# Designing a nanobody against a Citromicrobium PqqD family protein

The target is a PqqD family protein from Citromicrobium, or possibly one domain of it. Its binding site combines a strand surface with neighbouring helices and loops, and mixes hydrophobic and charged side chains.

Target sequence: MGFSMVAEDAVIAREESALSSQVEDRVMIMNIDTGTYYEIDKSAARIWDMLEEPKSFGEICDTLCKAYEVERSQCGSDTSRFVEEMKDLGLLRVDS

Starting nanobody: EVQLVESGGGLVEAGGSLRLSCVASGLTDSINRMAWFRQVPGQEREFVSHITNEDGSVYYADSVKGRFTISRDNAKNAMYLQMNELKPDDTAVYYCAAFVELSARPNVRTYEVFWGQGTQVTVSS

In silico complex, binder last:
């Protein structure tokens, strides 16, 4: 079951209900529909910052891979896990 | 449940100072951090500053850094915001907020937020 969970051309975007602000090296996100607040760590904040505009999964991975000089498969694995977590929380959407 | 009561707002001339207070009551042992937000009518609430309960770490929005100081008195369950060098742009309703952790995932912590009723700060030129 551990296949790639997100297609390369899937479009990732912030939910409109997710309002965020930078706090130190972390991001605080409020879901304005539920009033729940989330704090994401520094590594996850990098991905969140890239999503100021919608981006494909492939674009996110290419950017992270280049920026951190790590294997593309590792970037894909980490990004996919984060995207699925945030989708489950209603903070990101995935459009294929 | 946490209840928060703000005080200390008012009218002040530009360049002046105000000190806001927020007193927490109820299940205060569960509070992870306290914060100040502000809101201008028709706009979203804007983060101003926070202070964590664990180690007293503080953080400020860029727009207030150097002018505002957040502090806490644990014995009184109170939080303060000292606002110096006030500008007309600081005019807003200031809200106290308390964050209670609901869960933690590897990269995400989830909080319930309790809000005070707000206190008006008006800075005239």
């Amino acid at each position: 079951m551990g296949f790639s969970m997100v297609a390369e051309d899937a479009v990732i975007a912030r939910e409109e209900s997710a309002l965020s602000s930078q706090v130190e090296d972390r991001v605080m996100i409020m879901n304005i529909d539920t009033g729940t607040y989330y704090e994401i760590d520094k590594s996850a904040a990098r991905i969140w910052d890239m999503l100021e505009e919608p981006k494909s999964f492939g674009e996110i991975c290419d950017t992270l891979c280049k920026a951190y000089e790590v294997e593309r498969s590792q970037c894909g694995s980490d990004t996919s896990r984060f995207v699925e977590e945030m989708k489950d929380l209603g903070l990101l959407r995935v459009d294929s | 449940e946490v209840q928060l009561v703000e005080s200390g707002g008012g009218l002040v001339e530009a360049g002046g100072s105000l000190r806001l207070s927020c007193v927490a009551s109820g299940l205060t042992d569960s509070i992870n951090r306290m914060a100040w937000f502000r809101q201008v009518p028709g706009q979203e609430r804007e983060f101003v500053s926070h202070i964590t309960n664990e180690d007293g770490s503080v953080y400020y929005a860029d727009s207030v850094k150097g002018r505002f100081t957040i502090s806490r008195d644990n014995a009184k369950n109170a939080m303060y915001l000292q606002m110096n060098e006030l500008k007309p742009d600081d005019t807003a309703v200031y809200y106290c907020a308390a964050f209670v952790e609901l869960s933690a995932r590897p990269n995400v912590r989830t909080y319930e937020v309790f809000w005070g009723q707000g206190t008006q700060v008006t800075v005239s030129s």

Residues are numbered sequentially along each chain, not by an antibody scheme. All structures and outcomes here are computed, and none has been tested experimentally. Every edit is to the binder, and each mutant is compared with the parent sequence, meaning the best design so far.

## Mutant 1

Q: Binder His50 in CDR2 grazes target Val23, and Val108 in CDR3 packs against target Tyr38, Ile40 and Leu89. What do H50L and V108F do together?

A: The pair is predicted to be damaging. Leu50 reaches target Met28 and Phe108 adds target Glu85, but binder Phe37 leaves target Tyr37, and binder Asn107 loses its packing and side-chain hydrogen bond with target Asp41. The bulky ring may displace the loop, though either edit could be responsible.

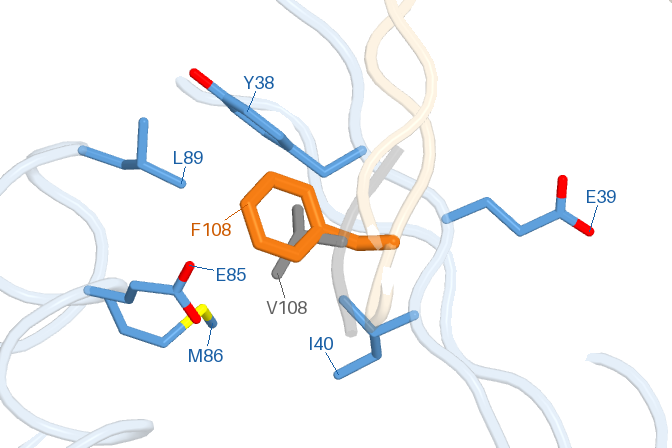
V108F near target Tyr38, Ile40, Glu85 and Leu89, with the old side chain gray, the new one orange and target residues blue. Only one of the repeated predictions is pictured each time, with dashes for its possible hydrogen bonds; the description keeps to bonds found in a majority of the models.

## Mutant 2

Q: Binder Pro106 in CDR3 lightly touches target Asp41 and Glu85. What is the effect of P106A?

A: This edit is predicted to be tolerated, without a gain, so the parent sequence stays. Alanine brushes the same residues and target Arg81, while binder Asn107 gains packing on target Ala44. The loop apparently does not need proline's rigidity.

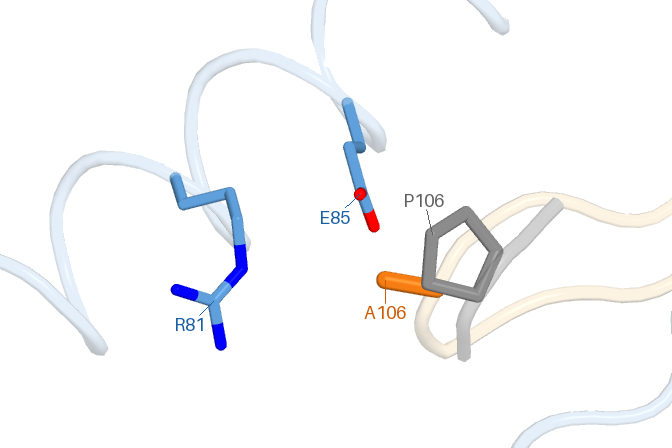
P106A beside target Arg81 and Glu85.

## Mutant 3

Q: Binder Tyr111 in CDR3 packs on target Tyr37, pairs with its backbone and hydrogen-bonds to target Glu39. How does Y111N fare?

A: The prediction is that it is damaging, and the mutant has no reliable binding pose. Asparagine can form hydrogen bonds, but it probably lacks the surface to cover target Tyr37 and the length to reach target Glu39.

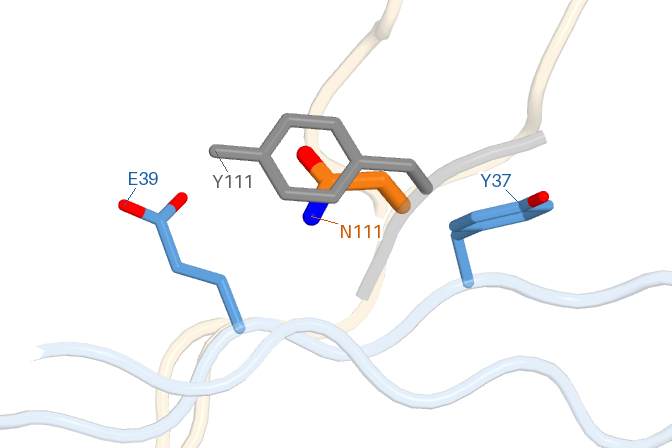
Y111N with target Tyr37 and Glu39.

## Mutant 4

Q: In CDR3, binder Phe99 rests on target Met28 and Tyr37, and Thr110 on target Tyr38. What follows from F99R with T110S?

A: Together they are predicted to be severely damaging, leaving the binder's placement uncertain. Arginine brings charge to a hydrophobic patch, and serine removes a methyl group that may serve in packing. Either could contribute.

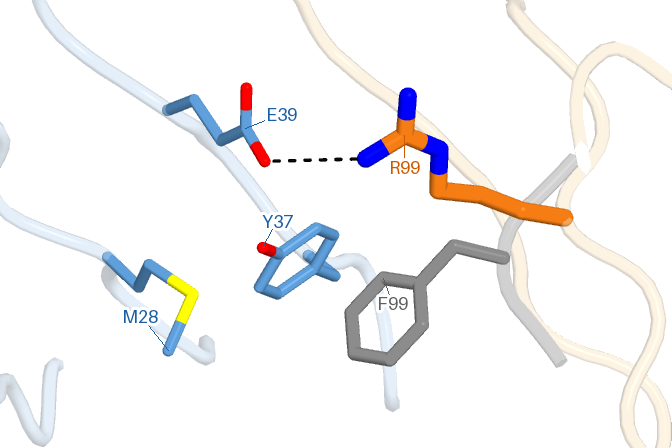
F99R with target Met28, Tyr37 and Glu39.

## Mutant 5

Q: Binder Val58 in CDR2 makes only a glancing contact with target Glu24. What does V58I change?

A: Very little: it is predicted to be tolerated, and the parent sequence is kept. Isoleucine has no consistent target contact, so its extra carbon likely has nothing to offer the interface.

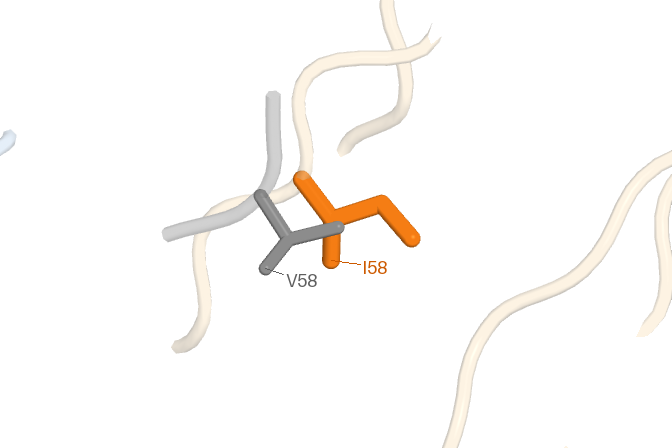
V58I, with no target residue near enough to be drawn.

## Mutant 6

Q: Binder Tyr59 in CDR2 packs on target Val23 and Glu24 and hydrogen-bonds to the latter's backbone, while binder Thr110 lies against target Tyr38. What happens with Y59L and T110L?

A: This mutant is predicted to be damaging. Both leucines keep the old packing partners, but the hydrogen bond disappears. Binder Asn107 gains target Ala44, whereas binder Phe37 loses target Tyr37 and binder Phe99 loses target Met28. The binder seems to shift, and this pair alone cannot show which edit moves it.

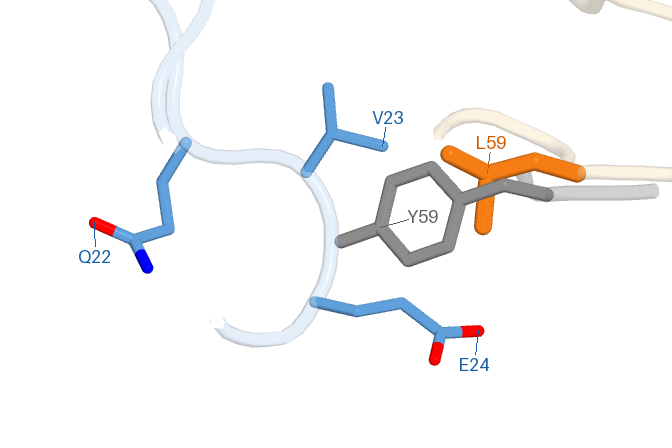
Y59L beside target Gln22, Val23 and Glu24.

## Mutant 7

Q: Binder Tyr59 contacts target Val23 and Glu24, and binder Tyr111 contacts target Tyr37 and Glu39. What is expected of Y59K with Y111D?

A: Severe damage is predicted, and no dependable pose emerges. Both aromatic surfaces are gone, and Asp111 would put negative charge near target Glu39. Mutant 3 suggests that position 111 could explain much of this, but the lysine's share is unknown.

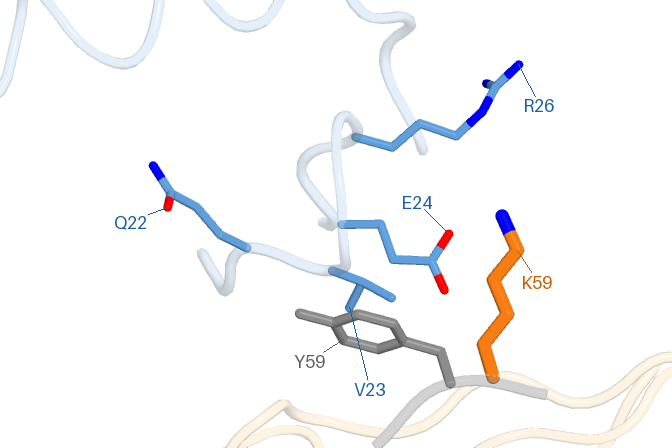
Y59K with target Val23, Glu24 and Arg26.

## Mutant 8

Q: Binder Thr110 packs on target Tyr38. What does T110L do alone?

A: By itself, it is predicted to be damaging. Leucine adds target Leu89 and binder Asn107 gains target Ala44, but binder Phe99 again loses target Met28. Threonine's compact, beta-branched shape may better suit this extended stretch of CDR3. This edit could also account for mutant 6, so Y59L need not be at fault there.

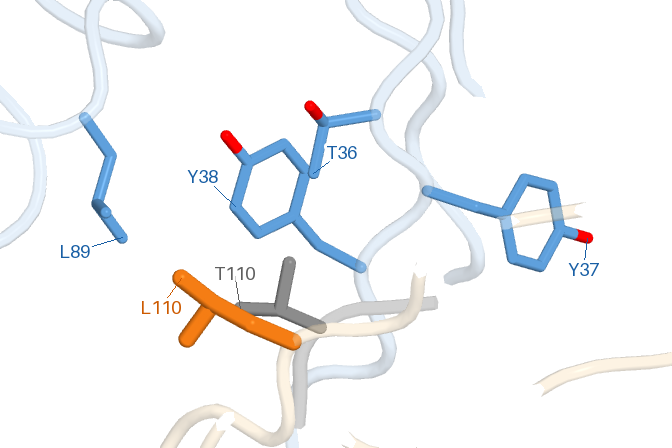
T110L near target Tyr37, Tyr38 and Leu89.

## Mutant 9

Q: Binder Arg33 in CDR1 forms a salt bridge with target Glu39. How does R33K compare?

A: Lysine is predicted to be advantageous, and R33K enters the parent sequence. The salt bridge persists, so the contacts do not explain the gain. Possibly the smaller charged group fits more easily beside target Glu39.

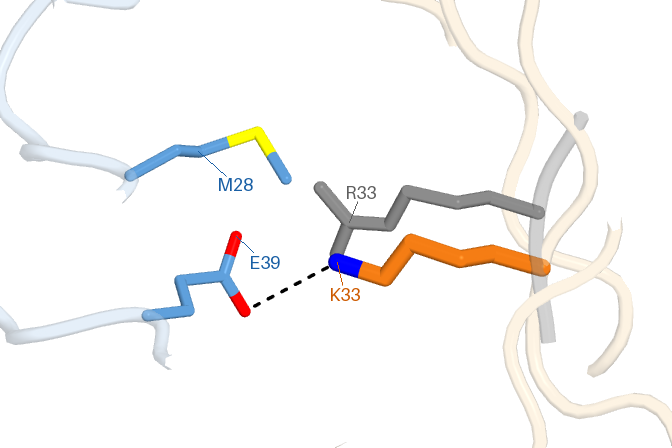
R33K with target Met28 and Glu39.

## Mutant 10

Q: Binder Tyr111 packs and pairs backbones with target Tyr37, and hydrogen-bonds to target Glu39. What results from Y111L?

A: The edit is predicted to be damaging. Leucine keeps both interactions with target Tyr37 and adds target Met28, but cannot hydrogen-bond to target Glu39. Binder Arg109 gains a salt bridge to that glutamate, while binder Phe37 loses target Tyr37. Set beside asparagine, leucine suggests that hydrophobic bulk preserves the pose, while tyrosine's ring and hydroxyl together serve better.

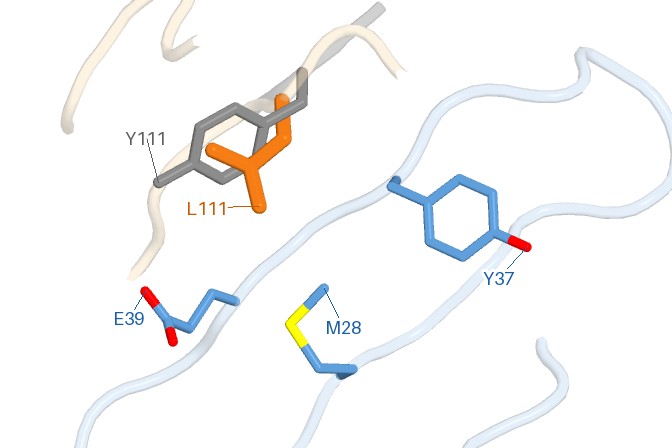
Y111L with target Met28, Tyr37 and Glu39.

## Mutant 11

Q: In CDR3, binder Asn107 packs on target Asp41 and hydrogen-bonds to it through backbone and side chain, while Arg109 pairs with the backbone of target Glu39. What about N107S with R109L?

A: The combination is predicted to be damaging. The backbone bonds survive, but Ser107 gives up the other contacts with target Asp41 and packs on target Phe82. Serine may be too short, or the loss of arginine's charge near acidic target residues may matter.

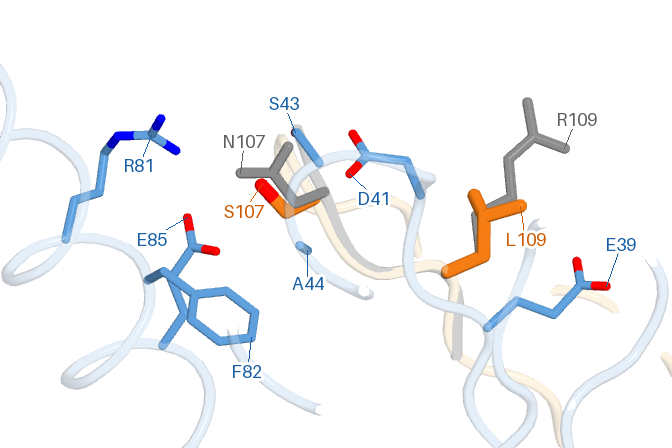
N107S and R109L near target Glu39, Asp41 and Phe82.

## Mutant 12

Q: In CDR3, binder Phe99 now packs only on target Tyr37, and Glu101 has no persistent target contact. What do F99L and E101L do?

A: They are predicted to be advantageous, and both join the parent sequence. Leu99 still packs on target Tyr37, Leu101 makes no steady contact, and binder Tyr59 gains packing on target Arg26. Position 99 apparently needs no aromatic ring. Removing a negative charge might help against this acidic target, but the contacts give no clear explanation and neither edit is isolated.

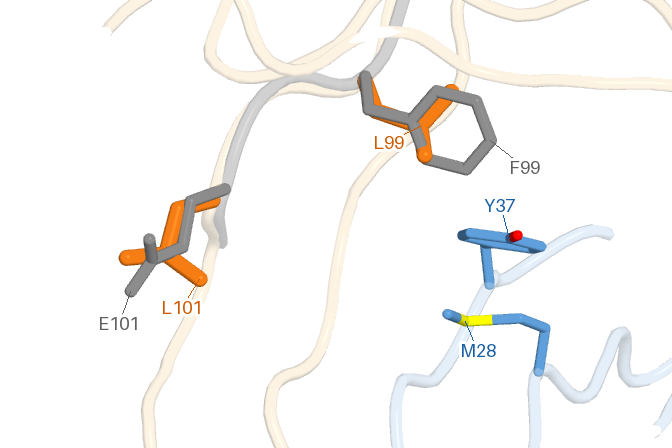
F99L and E101L, with target Met28 and Tyr37.

## Mutant 13

Q: Binder Met34 in CDR1 has no regular target contact, while Tyr59 now packs on target Val23 and Arg26 and hydrogen-bonds to the arginine. How do M34L and Y59I fare?

A: The pair is predicted to be advantageous, and both are carried forward. Ile59 loses the hydrogen bond but extends its packing to target Met28, and binder Arg105 gains a salt bridge with target Asp88. Isoleucine may suit this largely hydrophobic patch. Leu34 still has no steady contact, yet could contribute from within the nanobody.

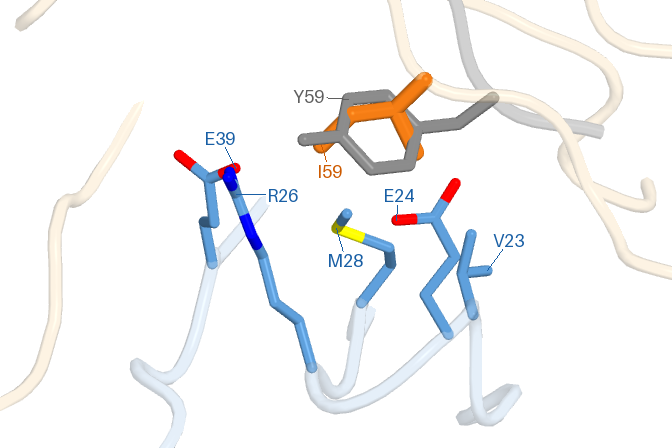
Y59I with target Val23, Arg26 and Met28.

## Mutant 14

Q: Binder Asn53 in CDR2 has no lasting target contact. Binder Asn107 now hydrogen-bonds to target Asp41 and Ser43 and packs on target Asp41 and Ala44. What is the effect of N53I with N107H?

A: These edits are predicted to be tolerated, and the parent sequence stands. Ile53 remains out of steady contact, His107 reproduces asparagine's interactions, and binder Val108 gains packing on target Ile40. Histidine probably offers similar polar groups with enough reach.

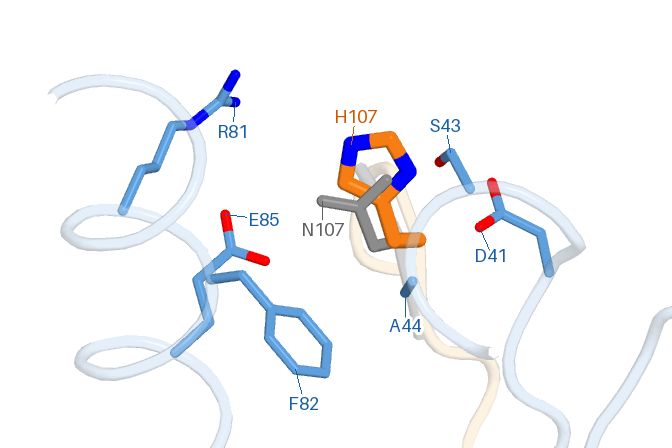
N107H with target Asp41, Ser43 and Ala44.

## Mutant 15

Q: Binder Arg109 pairs with the backbone of target Glu39, and Val113 in CDR3 now skims target Met30, Gly35 and Tyr37. What follows from R109Y with V113G?

A: This mutant is predicted to be severely damaging. Tyr109 keeps the backbone pairing, while Gly113 brushes only target Gly35. Binder Arg105 loses target Asp88 and Leu89, and binder Glu44 loses target Ile32. Glycine may loosen the base of CDR3, or arginine's charge may be missed, as possibly in mutant 11.

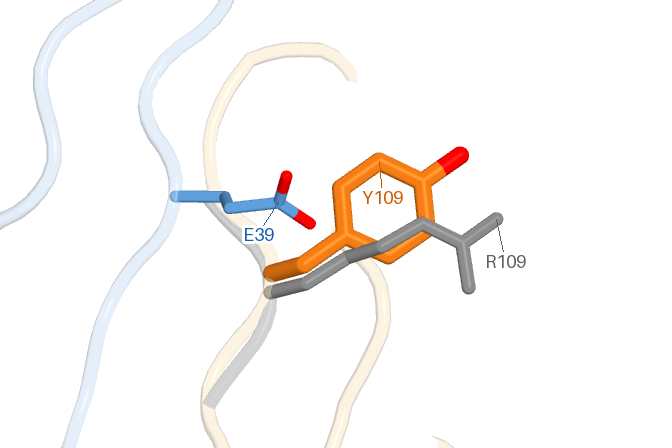
R109Y beside target Glu39.

## Mutant 16

Q: Binder Asn107 contacts target Asp41, Ser43 and Ala44, and Val108 packs on target Tyr38 and Leu89. What happens with N107H and V108S?

A: The pair is predicted to be tolerated, leaving the parent sequence in place. His107 keeps target Asp41 and Ala44 but loses target Ser43, and both new residues hydrogen-bond to target Glu85. Ser108 gives up valine's packing, and binder Ile59 loses target Met28. The new polar contacts may offset these losses.

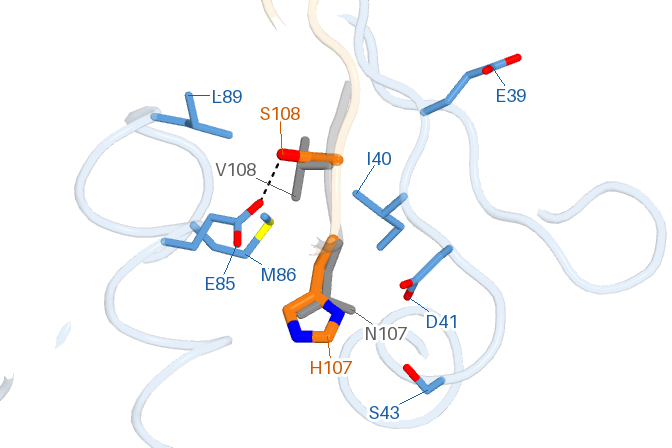
N107H and V108S near target Asp41, Ser43, Glu85 and Leu89.

## What this target wants

The best design is mutant 13, which carries R33K, M34L, Y59I, F99L and E101L. It is predicted to be far better than the start, with a confidently modelled interface.

Final sequence: EVQLVESGGGLVEAGGSLRLSCVASGLTDSINKLAWFRQVPGQEREFVSHITNEDGSVIYADSVKGRFTISRDNAKNAMYLQMNELKPDDTAVYYCAALVLLSARPNVRTYEVFWGQGTQVTVSS

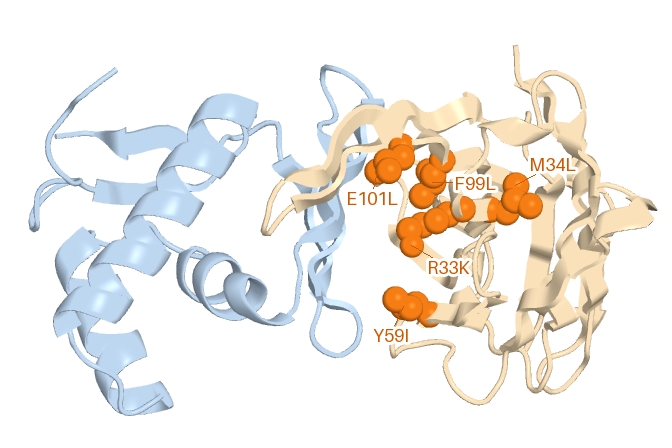
The final complex, with the target pale blue, the binder pale orange and side chains that differ from the start as orange spheres.

The predictions favor a CDR3 that runs along the target's strand, with binder residues 107, 109 and 111 pairing with the backbone of target Asp41, Glu39 and Tyr37. They favor tyrosine at 111, threonine at 110, asparagine or histidine at 107, and a small side chain at 108, either valine or, alongside His107, serine.

Around this strand, the favored design is hydrophobic where the target is: binder Leu99 and framework Phe37 meet target Tyr37, and binder Ile59 covers target Val23 and Met28. Positive side chains meet the target's acids, with binder Lys33, preferred over arginine, at Glu39, binder Arg105 at Asp88 and framework Lys65 at Glu24.

The predictions argue against asparagine or leucine at binder position 111 and leucine at 110. Aspartate at 111, arginine at 99, phenylalanine at 108, glycine at 113, serine at 107 or 110 and replacement of Arg109 also warrant caution, though each appears only in a paired edit. A new contact is not enough to make a design better, particularly when contacts elsewhere are lost.